The target is the ribosome-associated translation inhibitor RaiA, from the Bacteroidota/Chlorobiota group: MDVHISTRKCRLTEEEHELFVKAAEQLTRFHDSIHRVDVVALEDAGVKWAEFAVRVQGHTVVAREHGPDHVKALNDAKEKVVRQLQKIKQKQQAGIQ
The starting binder is an 84-residue minibinder: NLNFYYAYEYKAILERIGPYGYVSLLQDAVNEFDDEGLITDELYDEFMDALDSFMDAVQNGEDTGEAMKKVLEAAEKLKEALAQ

The two are predicted to dock like this:
Amino acid sequence: MDVHISTRKCRLTEEEHELFVKAAEQLTRFHDSIHRVDVVALEDAGVKWAEFAVRVQGHTVVAREHGPDHVKALNDAKEKVVRQLQKIKQKQQAGIQ
Amino acid sequence: NLNFYYAYEYKAILERIGPYGYVSLLQDAVNEFDDEGLITDELYDEFMDALDSFMDAVQNGEDTGEAMKKVLEAAEKLKEALAQ
């Protein structure tokens, strides 16, 4: 699984970057066939965002959220990704049976 | 007001929140309908495949017209399914 963290118009502290990496790596708990995770920290007009783009078995799961800081935005966006990954896994398991 | 109707207002939504925001809104809406048992697995897959094609075109810097046509076709089928 390839993980790529980037920033646009903002900077992450070392601690924040570690949290972004950890959040991306933890996605494997919810699906076995993740190929790539891109996570972007952004700031636009004073609003902080986190965006996920997750490649899983030919699908792209996309989620973005904003918050008072990038960590809150990251956690909220991750929750959306997790819900979608769990649904994809459940549908794949049902189709195998 | 359901987020899936944003498929029909895609030009305004794309301008305001961009393609990632647009796809995120539609994925959330389709997943909600699926959780409520309101669509078939076949329609769910068709809609999600259309959104995947749209994101592929966006990420590759390619024309999105064919992918958008597929998104709108899937949205029409979903609208018909929900009307029953």
């Amino acid at each position: 699984m390839d993980v790529h963290i980037s920033t646009r118009k903002c900077r992450l502290t070392e601690e924040e970057h570690e949290l972004f990496v950890k959040a991306a790596e933890q996605l494997t708990r919810f699906h076995d066939s993740i190929h790539r995770v891109d996570v972007v920290a952004l700031e636009d007009a004073g609003v902080k965002w986190a965006e996920f783009a997750v490649r899983v078995q030919g699908h792209t799961v996309v989620a973005r959220e904003h918050g008072p800081d990038h960590v809150k935005a990251l956690n909220d966006a991750k929750e959306k990704v997790v819900r979608q990954l769990q649904k994809i896994k459940q549908k794949q398991q049902a189709g195998i049976q | 007001n359901l987020n899936f109707y944003y498929a029909y207002e895609y030009k305004a939504i794309l301008e305001r929140i961009g393609p990632y925001g647009y796809v995120s809104l539609l994925q959330d809406a389709v997943n909600e309908f699926d959780d409520e048992g309101l669509i078939t697995d076949e329609l769910y897959d068709e809609f999600m495949d259309a959104l995947d094609s749209f994101m592929d075109a966006v990420q590759n810097g390619e024309d999105t017209g064919e992918a958008m046509k597929k998104v709108l076709e899937a949205a029409e089928k979903l609208k018909e399914a929900l009307a029953q």

No binder described here has been made or tested; the structures are models, and every effect on binding is a prediction.

The target site joins two surfaces. One is a strand region running from Glu51 to Arg64, with nonpolar residues such as Ala53 and Val62 and exposed backbone around Thr60. The other is a helix lined with positive charge: Lys80, Arg83, Lys87 and Lys91. The binder meets them with its second and third helices. On helix 2, Tyr20, Val23 and Ser24 pack on Val62, Gln27 hydrogen-bonds to the backbone of Thr60 and Val62, and Asp28, Asp34 and Asp35 form salt bridges with target lysines. On helix 3, Asp52 packs on His59 and hydrogen-bonds to it and to the backbone of Thr60, while Asp41 pairs with Lys91 and Asp56 with Arg55.

The first round combines D28Q and D49R. In the starting design, Asp28 forms a salt bridge with target Lys80, while Asp49 has no steady contact. The pair is predicted to be neutral, and the parent sequence stays as it was. Gln28 hardly reaches Lys80, and Arg49 finds no partner. Gln is uncharged, so the salt bridge is gone, yet its loss seems to cost little here.

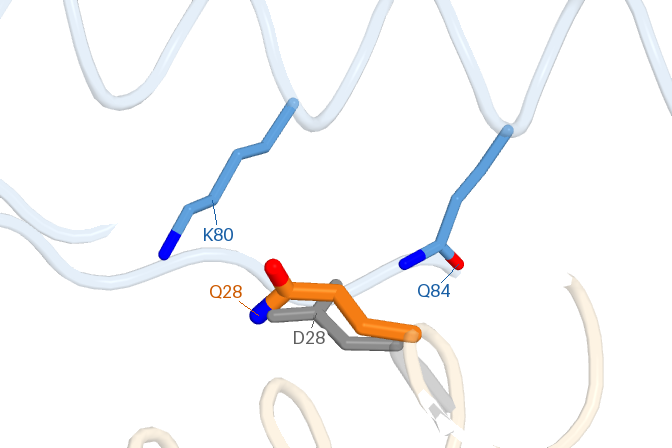
D28Q on binder helix 2, with target Lys80 and Gln84; the old side chain is gray, the new one orange and the target's residues blue. In every panel, a dashed line is a polar contact in that particular model; some don't hold up in repeat predictions, and the text doesn't count them.

The next round tests S24V with D41E. Ser24 packs on target Val62, and Asp41 forms a salt bridge with Lys91. The modelled interface holds level, so neither mutation is carried forward. Val24 packs on Val62 and Arg64, but Glu41 swaps its salt bridge for packing on Ile96, and Val23 no longer packs on Val62. Gains and losses may offset each other.

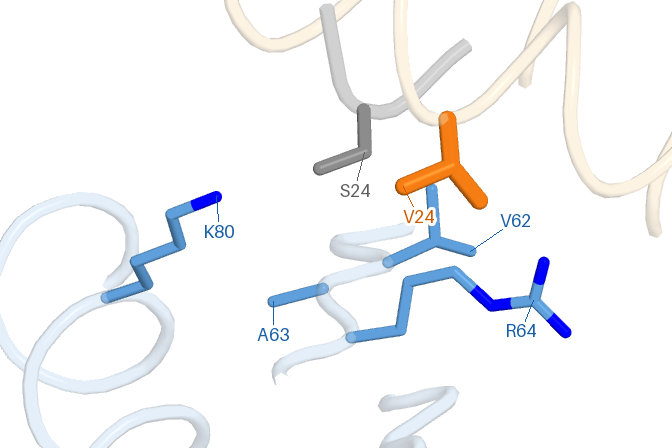
S24V, drawn with target residues Val62, Ala63, Arg64 and Lys80.

Y20T and D34E come together next. Tyr20 packs on target Glu51, Ala53 and Val62; Asp34 bridges Lys87 and Lys91. This version ranks worse, and the parent sequence is kept. The model gives no trustworthy placement for either new side chain, so the contacts cannot explain the result. Thr is much smaller than Tyr and lacks its aromatic ring, which may matter, but the two effects are not separated.

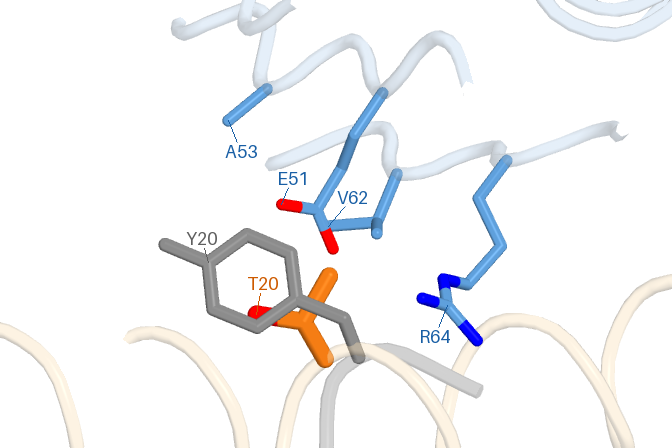
Y20T beside target residues Glu51, Ala53, Val62 and Arg64.

Two helix 3 positions change in the following round: D45W and Q59E. Asp45 has no steady contact with the target, and Gln59 only grazes Ala53 and Thr60. The pair is predicted to boost binding by a large margin, and it becomes the new parent sequence. Trp45 now packs on His59, Lys87, Ile88 and Lys91, and Glu59 forms a salt bridge with Arg55. A broad aromatic side chain and a well-placed negative charge are both plausible contributors, but this round alone cannot divide the credit.

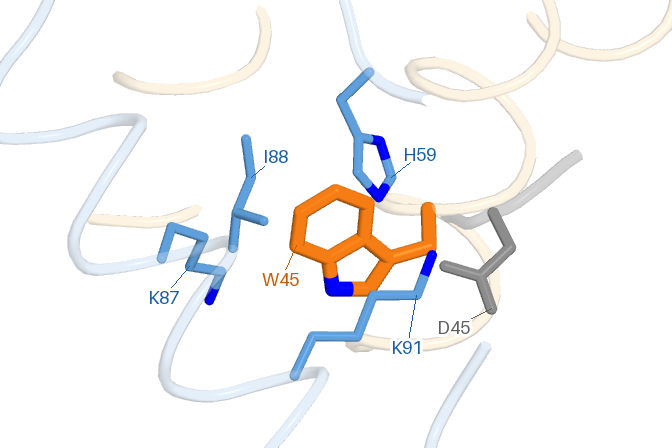
D45W, with target residues His59, Lys87, Ile88 and Lys91.

D35L is tried alone. In the current parent, Asp35 forms a salt bridge with target Arg83. The mutation is predicted to be neutral and is not adopted. Leu35 packs on Arg83 instead, and this nonpolar contact may roughly make up for the lost charge pairing.

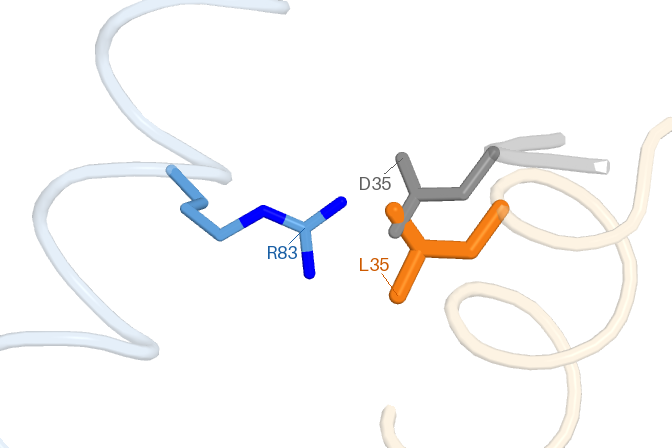
D35L next to target Arg83.

D28F and D52L are then combined. Asp28 packs on Lys80 and forms a salt bridge with it, and Asp52 holds His59 and the backbone of Thr60. The modelled interface deteriorates sharply, so the parent sequence remains. Neither new side chain has a placement reliable enough to interpret. Both mutations remove a negative charge, but which one does the damage is unresolved at this point.

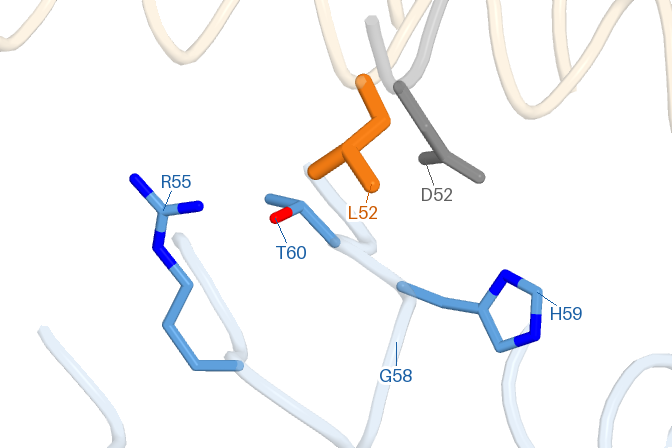
D52L, shown with target residues Arg55, Gly58, His59 and Thr60.

A single mutation, W45D, restores the original residue at position 45 while keeping Glu59. It removes a side chain that packs on His59, Lys87, Ile88 and Lys91. The result ranks worse, and Trp45 stays. Asp45 hardly meets Lys91, and Tyr44 also loses its packing on Lys87. This isolates the value of Trp45: the likely reason is that small, charged Asp cannot replace the packing of a large aromatic ring.

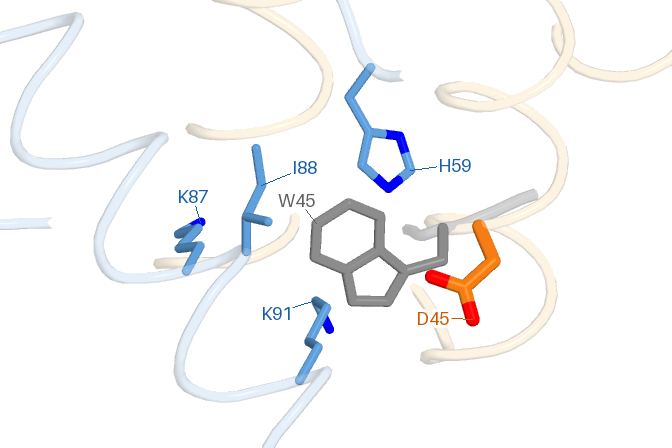
W45D, with target residues His59, Lys87, Ile88 and Lys91.

D28E lengthens the acid that packs on and pairs with target Lys80. It is predicted to make no real difference, and Asp28 is retained. Glu28 keeps the salt bridge but not the packing. Since the negative charge is preserved, a similar ranking is reasonable.

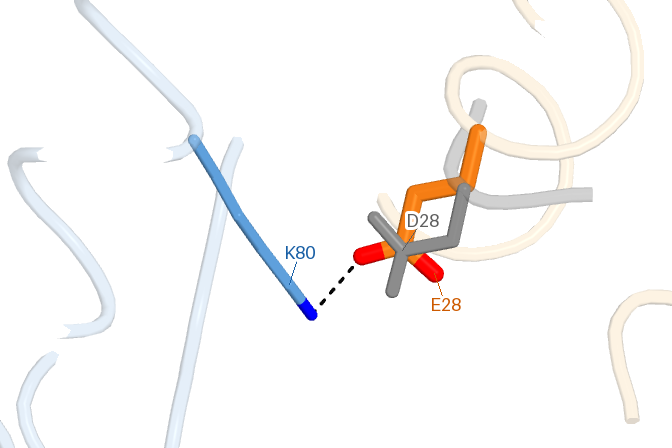
D28E facing target Lys80.

S24E and N31W form the next pair. Ser24 packs on Val62; Asn31 packs on Arg83, hydrogen-bonds to Gln84, and makes a backbone hydrogen bond to Arg83. Together the mutations are predicted to diminish binding, and the parent sequence is unchanged. The new contacts do not explain this: Glu24 packs on Val62, Ala63 and Arg64 and pairs with Lys80, while Trp31 packs on Val61 and Gln84 and keeps a hydrogen bond to Gln84. More contacts do not guarantee a better ranking, and the responsible mutation cannot be singled out.

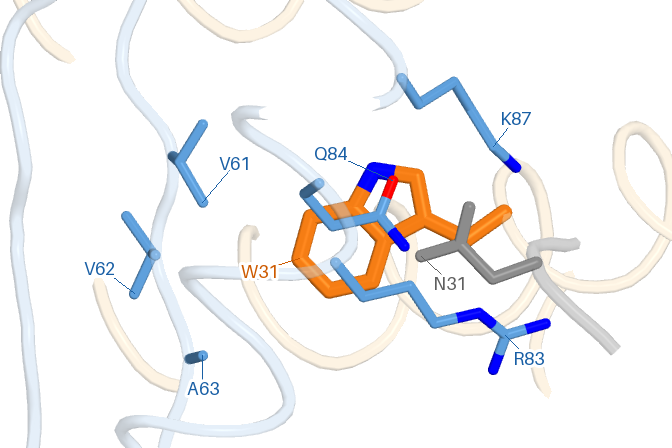
N31W among target residues Val61, Val62, Ala63, Arg83, Gln84 and Lys87.

S24A returns to position 24 alone, where Ser24 packs on target Val62. This mutation ranks far better and enters the parent sequence. Ala24 packs on both Val62 and Arg64, although Asp28 loses its packing on Lys80. Removing a polar hydroxyl from a side chain that faces Val62 is a plausible reason, though the contact changes are small beside the size of the gain.

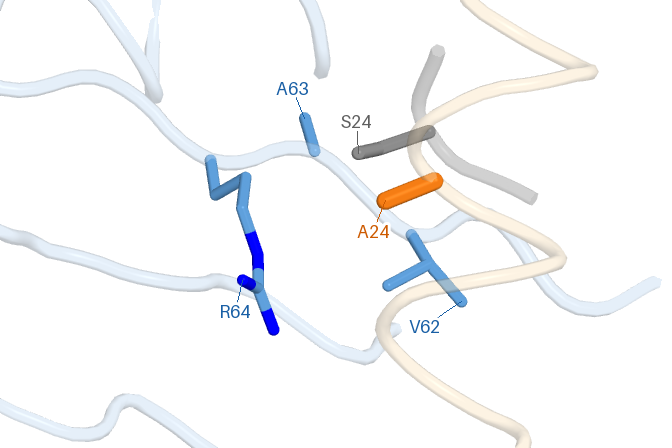
S24A, drawn with target residues Val62, Ala63 and Arg64.

E59Q now tests the other half of the earlier helix 3 pair. Glu59 forms a salt bridge with target Arg55. Its replacement is predicted to be neutral, and the parent sequence keeps Glu59. Gln59 only brushes Thr60, so the charge pairing is lost without a clear penalty. Its contribution is probably modest.

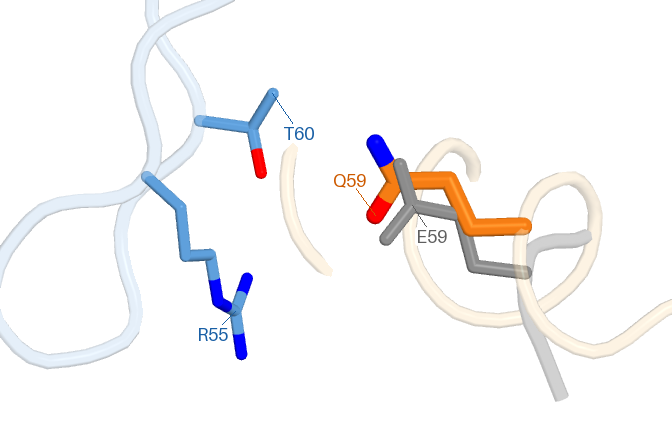
E59Q, with target residues Arg55 and Thr60.

V30A and S53D come next, on helices 2 and 3. Neither Val30 nor Ser53 has a steady contact with the target. The modelled interface improves, and both mutations are carried forward. Ala30 and Asp53 do not touch the target steadily either. Elsewhere, Asp35 gains a salt bridge with Lys87, while Asn31 loses its packing on Arg83 and Asp34 its bridge to that residue. These mixed changes leave the improvement unexplained, and the credit cannot be assigned to either mutation.

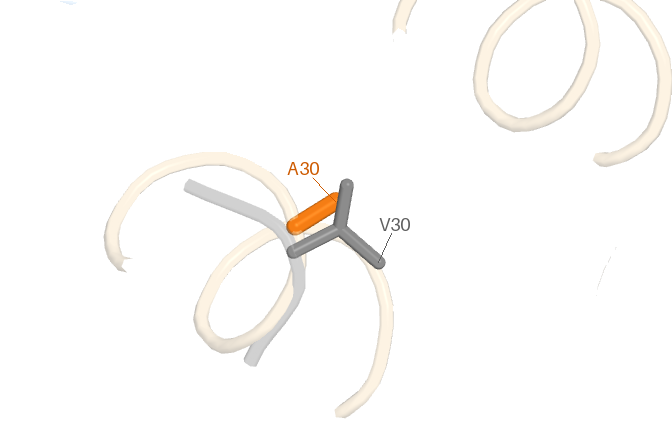
V30A on binder helix 2, where no target residue is close enough to be drawn.

D52L is examined by itself on the new parent. Asp52 packs on His59 and hydrogen-bonds to it and to the backbone of Thr60. The mutation is predicted to be strongly deleterious and is dropped. Leu52 still packs on His59 and Thr60, but its nonpolar side chain cannot form those hydrogen bonds, a likely cause of the loss. New salt bridges from Asp34 and Asp41 to Lys91 do not rescue the ranking.

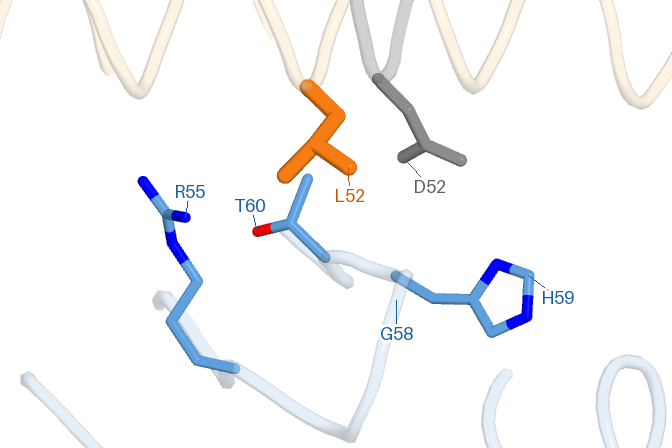
D52L in the improved parent, with target residues Arg55, Gly58, His59 and Thr60.

D34E and D52S follow together. Asp34 pairs with Lys87, and Asp52 makes the contacts just described. The double mutant ranks worse, so neither change is kept. Glu34 preserves its salt bridge; Ser52 still packs on His59 and hydrogen-bonds to the backbone of Thr60, but loses the hydrogen bond to His59. The smaller, uncharged Ser may be a weaker match for this spot, though D34E is not excluded as a contributor.

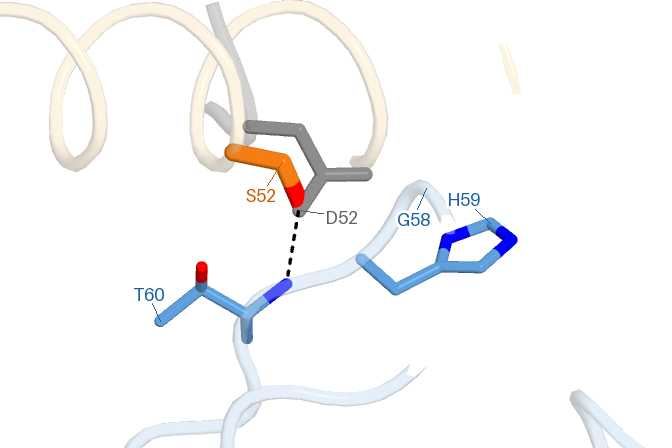
D52S, with target residues Gly58, His59 and Thr60.

The following round pairs Y20K with D34W. Tyr20 packs on Ala53 and Val62 and hydrogen-bonds to Arg55, while Asp34 pairs with Lys87. Binding is predicted to fall sharply, and the parent sequence stands. Lys20 packs on Glu51 and Ala53 but sits near the like-charged Arg55; Trp34 packs on Lys87 without a salt bridge. Charge repulsion at position 20 and lost charge pairing at position 34 could both contribute.

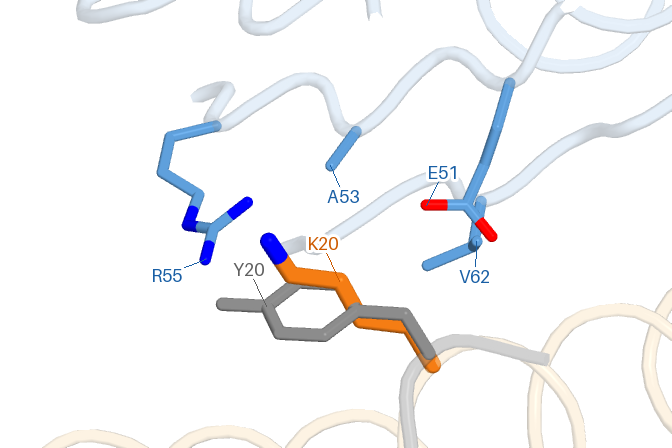
Y20K among target residues Glu51, Ala53, Arg55 and Val62.

Q27K and D35W are introduced together. Gln27 hydrogen-bonds to the backbone of Thr60 and Val62, and Asp35 forms salt bridges with Arg83 and Lys87. This combination ranks far worse and is not carried forward. Neither new side chain is placed dependably, so the cause stays open. The pair does add a positive charge and remove a negative one beside a largely basic surface, which may be unfavorable.

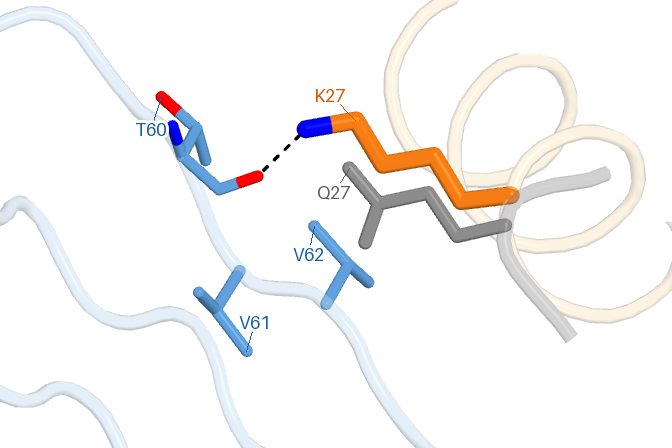
Q27K, shown with target residues Thr60, Val61 and Val62.

A24S and D28Y are tested as a pair. Ala24 packs on Val62 and Arg64, and Asp28 both packs on and pairs with Lys80. The modelled interface deteriorates greatly, leaving the parent sequence in place. Ser24 packs on Val62 and Ala63, while Tyr28 packs on Lys80 without the salt bridge. Restoring a polar group at position 24 is a plausible part of the loss, given the gain from S24A, but the share due to D28Y is unknown.

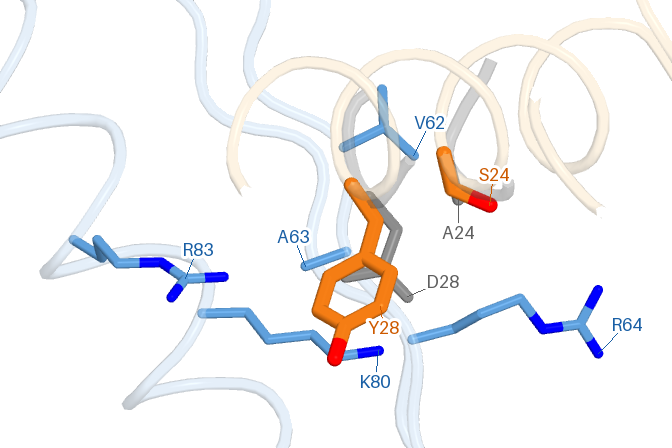
A24S and D28Y, with target residues Val62, Ala63, Arg64, Lys80 and Arg83.

The best design overall carries D45W, Q59E, S24A, V30A and S53D, and ranks far better than the starting binder: NLNFYYAYEYKAILERIGPYGYVALLQDAANEFDDEGLITDELYWEFMDALDDFMDAVENGEDTGEAMKKVLEAAEKLKEALAQ

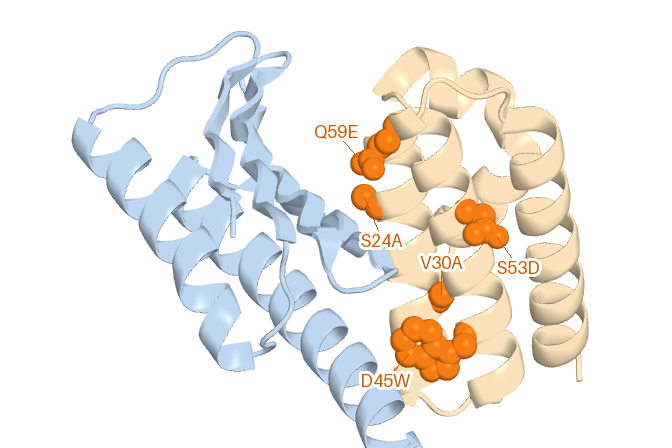
The whole complex, with the target pale blue, the binder pale orange and the side chains that differ from the start as orange spheres.

The predictions favor a binder that combines close packing with polar contacts at specific points. The clearest evidence concerns three positions. Position 45 favors the large aromatic Trp over Asp, packing across His59, Ile88 and the neighboring lysines. Position 24 favors small, nonpolar Ala against Val62; Val brings no gain when paired with D41E, and Ser is the weaker choice in the direct comparison. Position 52 favors Asp, which hydrogen-bonds to His59 and the backbone of Thr60; Leu is the change to avoid.

Other positions call for more caution. Tyr20 and Gln27 make sensible contacts with the strand region, and replacing them coincides with losses, but always alongside a second mutation. Acids suit the basic helix in principle, yet single salt bridges are not all essential: D35L and E59Q are each neutral, as is D28Q alongside D49R. Asp34 is best kept for now, since its replacements appear only in losing pairs. Large aromatic residues are not a general remedy either: Trp helps at position 45, but the pairs that place one at positions 28, 31, 34 or 35 all rank worse. Finally, V30A and S53D show that a predicted gain can come from residues that never touch the target, for reasons the contacts do not reveal.